The target is a DUF5615 domain-containing protein from the Patescibacteria group, possibly a single domain of it.

Target sequence: MTLFLLDENLSPHLAIWLRHLGYAAKVARETNLKGRSDEDVVRWAQKHKAVILTSDLDFGEFFYGKSLGAFGVIILRSRSQGIDSFKKILKTLHAGKVLKDKRLISSLLVADENNYRWRKFNIE

Starting binder, a 63-residue minibinder with two helices: FRMTEALRRELRRLLGQVLEAMDRLGSSTDPAAHAEYDALFKRVMGEMEEAVRRARREERRRQ

Backbone model:
Amino acid sequence: MTLFLLDENLSPHLAIWLRHLGYAAKVARETNLKGRSDEDVVRWAQKHKAVILTSDLDFGEFFYGKSLGAFGVIILRSRSQGIDSFKKILKTLHAGKVLKDKRLISSLLVADENNYRWRKFNIE
Amino acid sequence: FRMTEALRRELRRLLGQVLEAMDRLGSSTDPAAHAEYDALFKRVMGEMEEAVRRARREERRRQ
């Protein structure tokens, strides 16, 4: 079962909604990550084999730029930034069976309400 | 391997191209628009990977 770690800028209600879909989900503040650096968030996700959910573009830089090793992140691109928009994005990924794909823990995925693209980490 | 500020800025610029293309092409129902976005995504991700590989090669030469 895929575990999702929602960064602190996402609504905790989104985590509750993901749990109703059958996924494990935690919000960063529930994991003693409140006020911690993005690097600490990545390390926690790697340790727990969690996929990070975020609207923060800096995670795309972290995916390639720091020598942290592979990790999984979904960057949610929403014009409205409302919870219904984020739910629509995740609902599309769920329907496509993307959210339970084991490759996510080492992939960068970028999604909006209409489409997504993803790339597996491939730098050693 | 440590990322320089120059590399960080380049990766951010490249990722921005993906997001801009998603904003422009992502709501289209036109298969040609989706093909254009797919091609751009693959190209930009490859450029990001090559930028990282180049930076790693340069770091090794200085050692």

The site spans a helical stretch of the target, bearing the acidic D58 and E61, and strands bearing the hydrophobic I75 and V110 and the basic R77, R117 and R119. All structures and binding effects here come from computation rather than measurement. Each design is made from, and compared with, the best so far, called the incumbent. Residues belong to the binder unless identified as the target's.

## Design 1: S27F and R56K

Loop residue S27 grazes target N114, while R56 in helix 2 rests on target I123 and hydrogen-bonds to the backbone of target E124. Predicted affinity after both edits stands below that of the incumbent. No reliable binding pose emerges, and neither edit can be blamed individually.

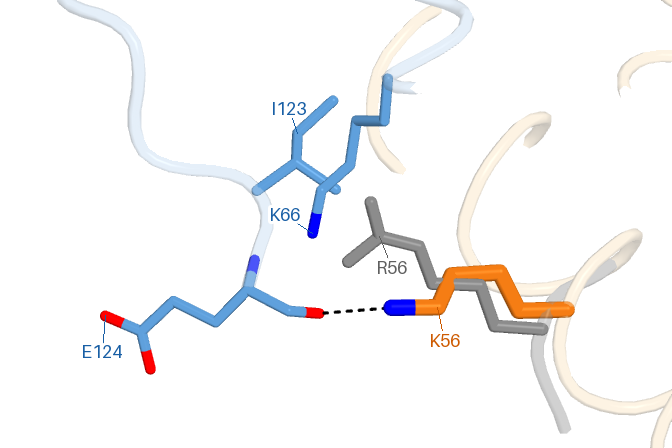
R56K with target K66, I123 and E124, showing the old side chain in gray, the new in orange and target residues in blue. Each close-up shows one of several predicted models, with close polar atoms joined by dashes; the text counts only contacts that most of the models share.

## Design 2: S27D

The same serine beside target N114 becomes aspartate. S27D is a predicted gain for binding and is carried forward. D27 still only brushes target N114, but L19 now meets target V110, and M22 and L25 meet target N115. The benefit may be indirect, through a loop shape that seats helix 1 better.

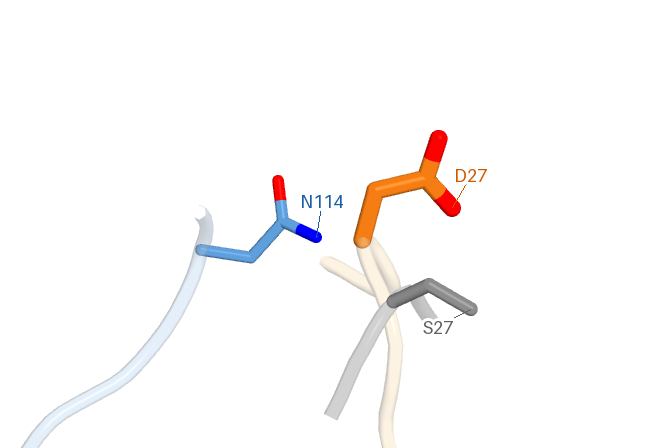
S27D beside target N114.

## Design 3: R12W

R12 in helix 1 forms salt bridges with target D58 and E61. The computed effect of tryptophan is strongly unfavorable for binding. W12 lies against target E61 but forms neither bridge, suggesting that this acidic patch needs a positive partner.

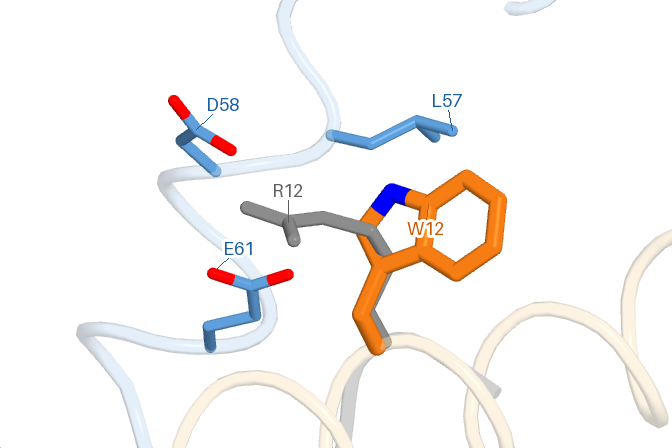
R12W with target L57, D58 and E61.

## Design 4: M22R

M22 in helix 1 nestles among target R77, V110, A111, D112 and N115. With arginine here, the binder is expected to be a far looser partner. It cannot be placed with confidence, plausibly because a positive charge fits poorly in a partly hydrophobic spot beside target R77.

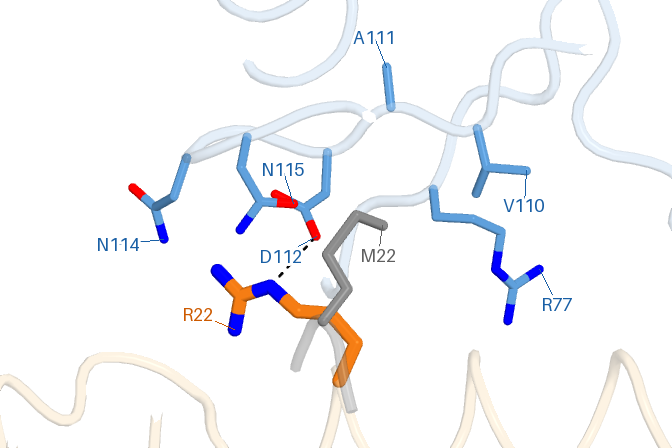
M22R with target R77, V110, A111, D112 and N115.

## Design 5: G46D

G46 in helix 2 makes only glancing contact with target R119. The G46D edit boosts predicted affinity and joins the incumbent. D46 forms a salt bridge with that arginine, the likely source of the gain.

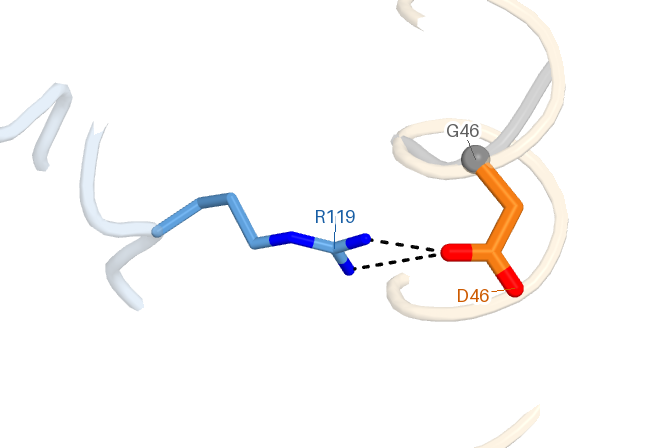
G46D beside target R119.

## Design 6: F41G

F41 in helix 2 lies across target R117, W118 and R119. Relative to the incumbent, F41G is predicted to bind far worse. Glycine scarcely reaches target R117, and H34 loses its hydrogen bond to that residue. Removing the ring probably strips away a broad packing surface against the strand.

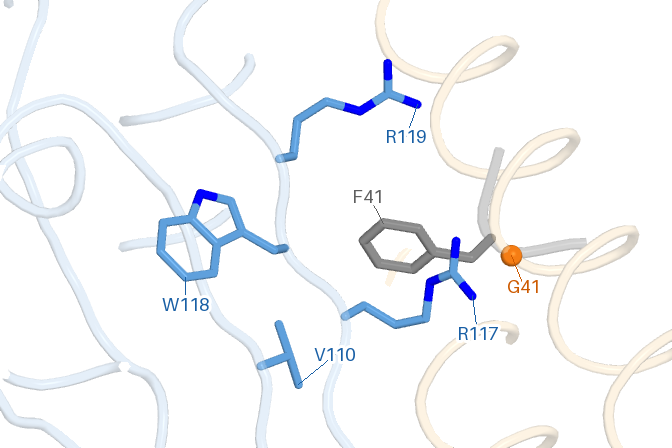
F41G with target V110, R117, W118 and R119.

## Design 7: D27H

Histidine replaces the loop aspartate that brushes target N114. Modelled affinity falls far below that of the incumbent. H27 hydrogen-bonds to target D112 and N114, and H34 to target N115, yet L19 loses target V110 and M22 loses target N115. Both lost contacts arrived with S27D, so the seating of helix 1 may matter more than the added hydrogen bonds.

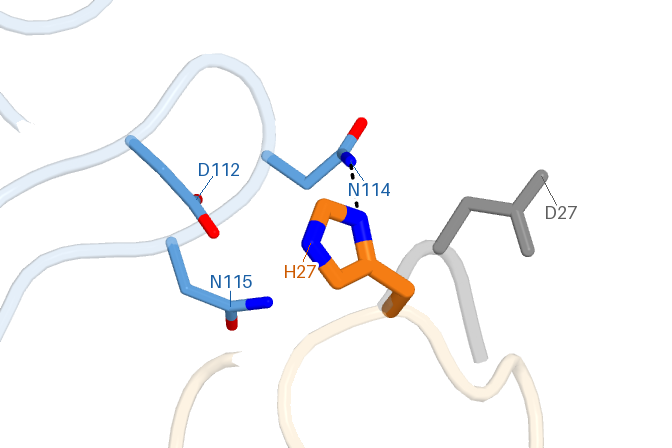
D27H with target D112, N114 and N115.

## Design 8: L15Y

L15 in helix 1 sits against target G60. In the predictions, L15Y is roughly a non-event for binding, and leucine stays. Tyrosine reaches target L57, G60 and V110, while L19 loses target V110 and M22 loses target R77. The larger ring appears to redistribute packing without improving it.

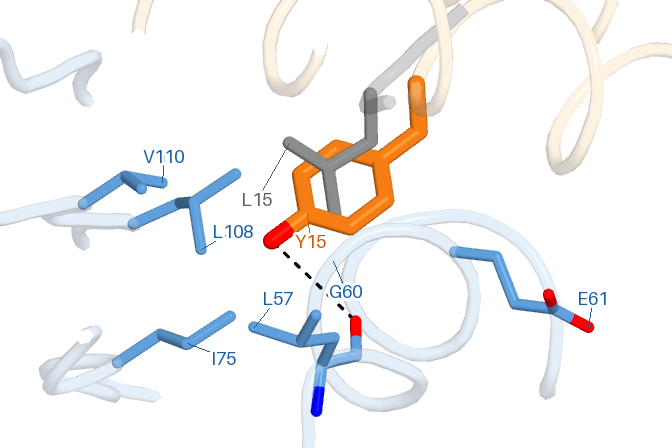
L15Y with target L57, G60, I75 and V110.

## Design 9: M3L and Y37F

M3 in the N-terminal loop touches target G65, and Y37 in helix 2 leans on target R117. The computed effect of the pair is favorable, and both edits are carried forward. L3 adds contact with target E61, F37 keeps target R117, and L15 gains target I75. Closer packing may explain the result, though neither edit is tested alone.

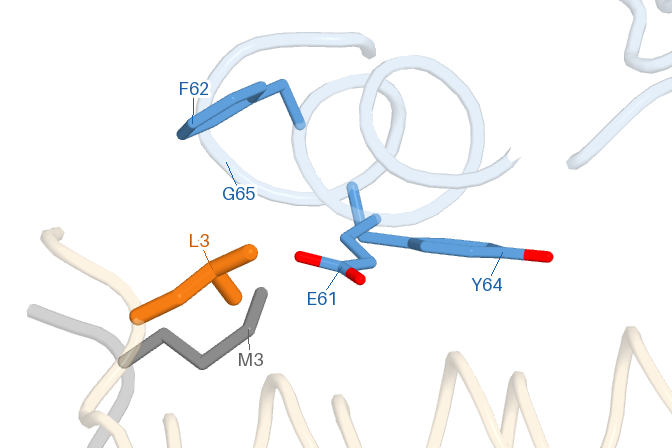
M3L with target E61, F62, Y64 and G65.

## Design 10: R56P

R56, late in helix 2, rests on target I123. If proline is introduced, the binder is predicted to become a looser partner. P56 makes no lasting target contact, and E49 loses target F121. Losing the long side chain probably contributes, and proline may also distort the helix.

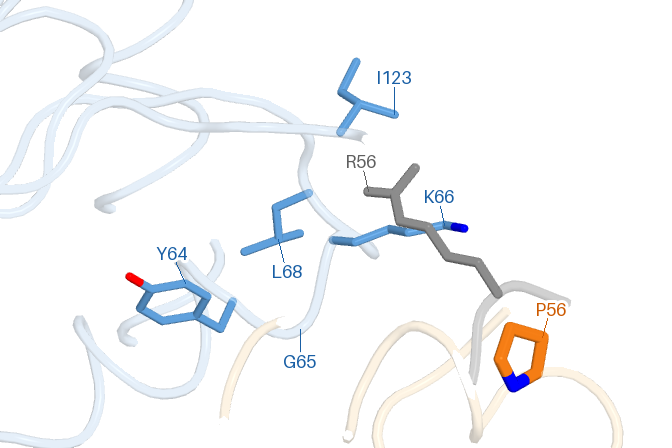
R56P with target Y64, G65 and I123.

## Design 11: L19Q

L19 in helix 1 fits against target L57, R77 and V110. The L19Q edit compromises predicted affinity. Glutamine keeps the first two contacts and hydrogen-bonds to target R77 but loses target V110, while L15 loses target I75. A polar amide seems a poor exchange for leucine on this largely hydrophobic patch.

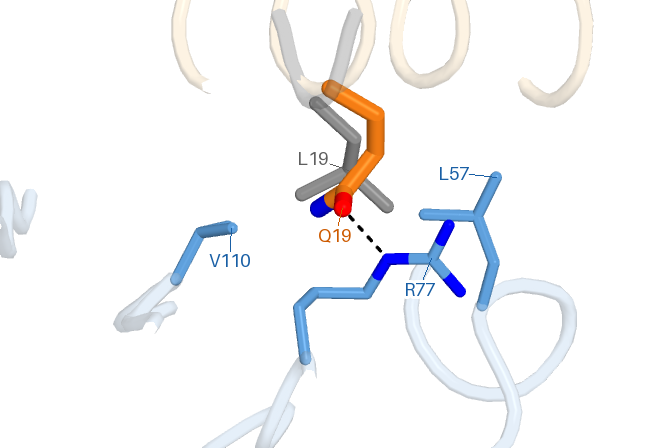
L19Q with target L57, R77 and V110.

## Design 12: R2Y

R2 in the N-terminal loop has no persistent target contact. Relative to the incumbent, R2Y is expected to bind about the same, and it is not kept. Y2 only skims target K66, consistent with a peripheral position.

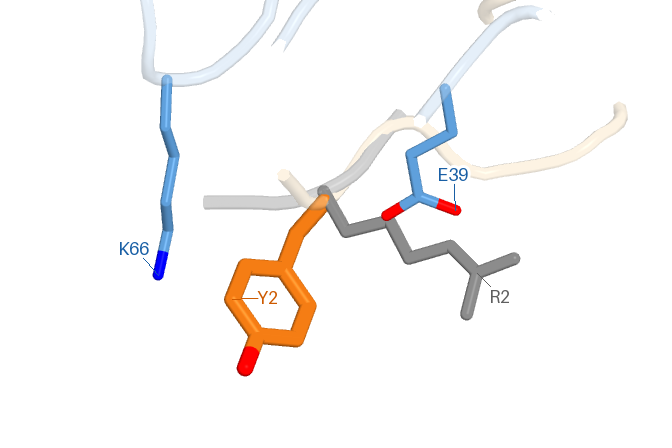
R2Y with target E39 and K66.

## Design 13: L3I and F37L

L3 touches target E61 and G65, and F37 lies against target R117. Predicted affinity after these edits stands below that of the incumbent. I3 retains only target G65, L37 still meets target R117, and D23 loses its salt bridge with target R77. Either the altered branching at position 3 or the missing ring at 37 could be responsible.

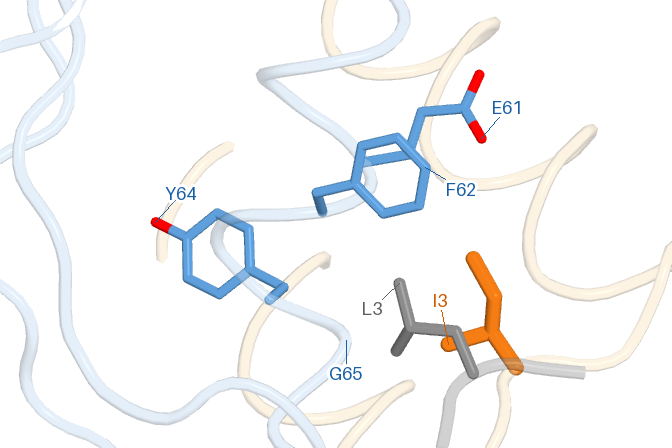
L3I with target E61, F62, Y64 and G65.

## Design 14: E49D and R56E

In helix 2, E49 forms a salt bridge with target R119 and touches target F121, while R56 contacts target I123. Together the edits amount to a predicted loss for binding. D49 keeps the bridge but trades target F121 for target Y64, and E56 has no stable partner. Reduced packing on the target's C-terminal loop is a plausible cause, with each edit's share unresolved.

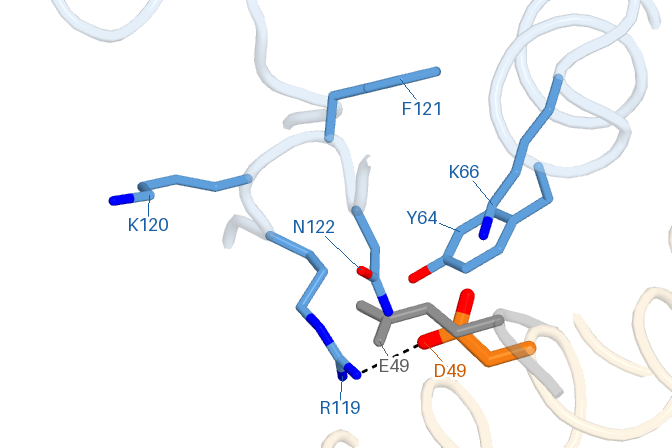
E49D with target Y64, R119 and F121.

## Design 15: F41Y

This edit adds a hydroxyl to the ring lying across target R117, W118 and R119. Its modelled effect is strongly unfavorable. Y41 retains only target R117, H34 loses its hydrogen bond to that residue, and D46 loses its bridge to target R119. The site apparently cannot accept the hydroxyl without disturbing neighboring contacts.

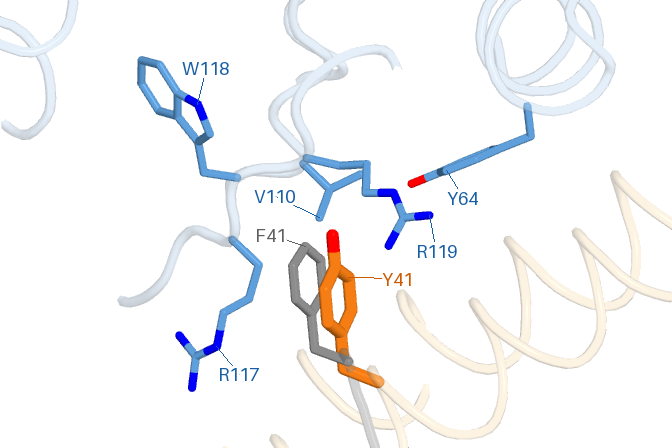
F41Y with target Y64, V110, R117, W118 and R119.

## Design 16: L3F and F37V

L3, against target E61 and G65, is enlarged, while F37, against target R117, is made smaller. With both edits, the binder is expected to be a looser partner. F3 keeps both contacts, but V37 hardly reaches target R117, and D23 loses its bridge to target R77. As in design 13, losing the ring at 37 may matter, although the edit at 3 confounds this reading.

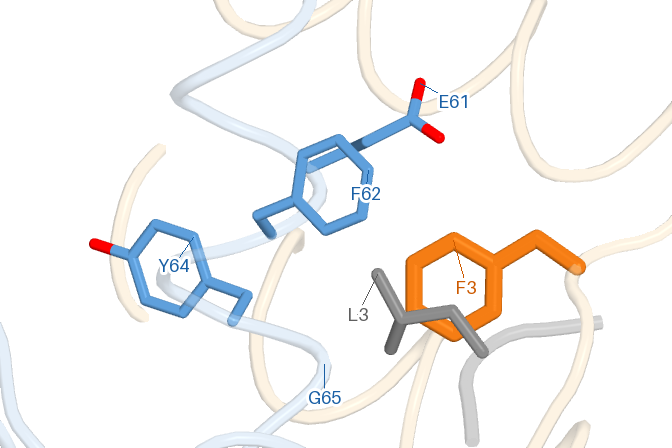
L3F with target E61, F62, Y64 and G65.

## The best design

Design 9 is the best overall. It carries M3L, S27D, Y37F and G46D and is predicted to bind far better than the starting binder, with a confidently modelled interface.

Final sequence: FRLTEALRRELRRLLGQVLEAMDRLGDSTDPAAHAEFDALFKRVMDEMEEAVRRARREERRRQ

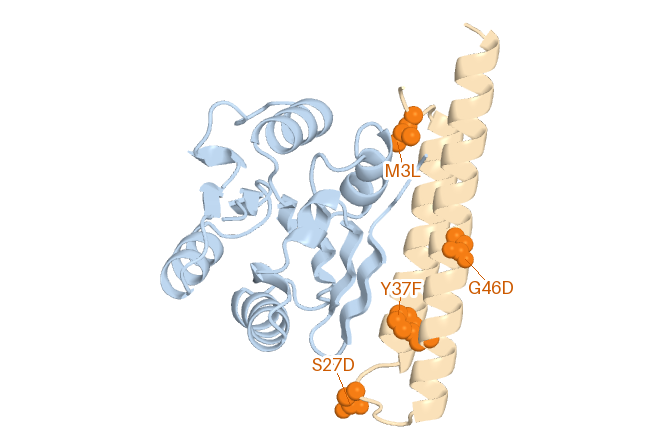
The final complex, with the target in pale blue, the binder in pale orange and side chains that differ from the start as orange spheres.

## What this target wants from a binder

The predictions favor a hydrophobic center flanked by complementary charges. At the center, L19 and M22 pack around target V110, and F41 covers the target strand from R117 to R119. Position 41 appears especially exacting, accepting neither glycine nor tyrosine. On the flanks, the favored residues are arginine at 12, facing target D58 and E61, and aspartate at 46, facing target R119. Aspartate is also preferred at loop position 27, despite making little direct contact.

Leucine at 3, phenylalanine at 37 and glutamate at 49 are supported only by paired edits. Arginine at 56, which reaches target I123, fares better than proline, while positions 2 and 15 tolerate tyrosine without benefit.

The predictions argue against placing polar or charged groups at 19, 22 or 41, removing the charge at 12, or putting histidine at 27. New hydrogen bonds that come at the expense of packing, as in D27H and L19Q, accompany weaker predicted binding.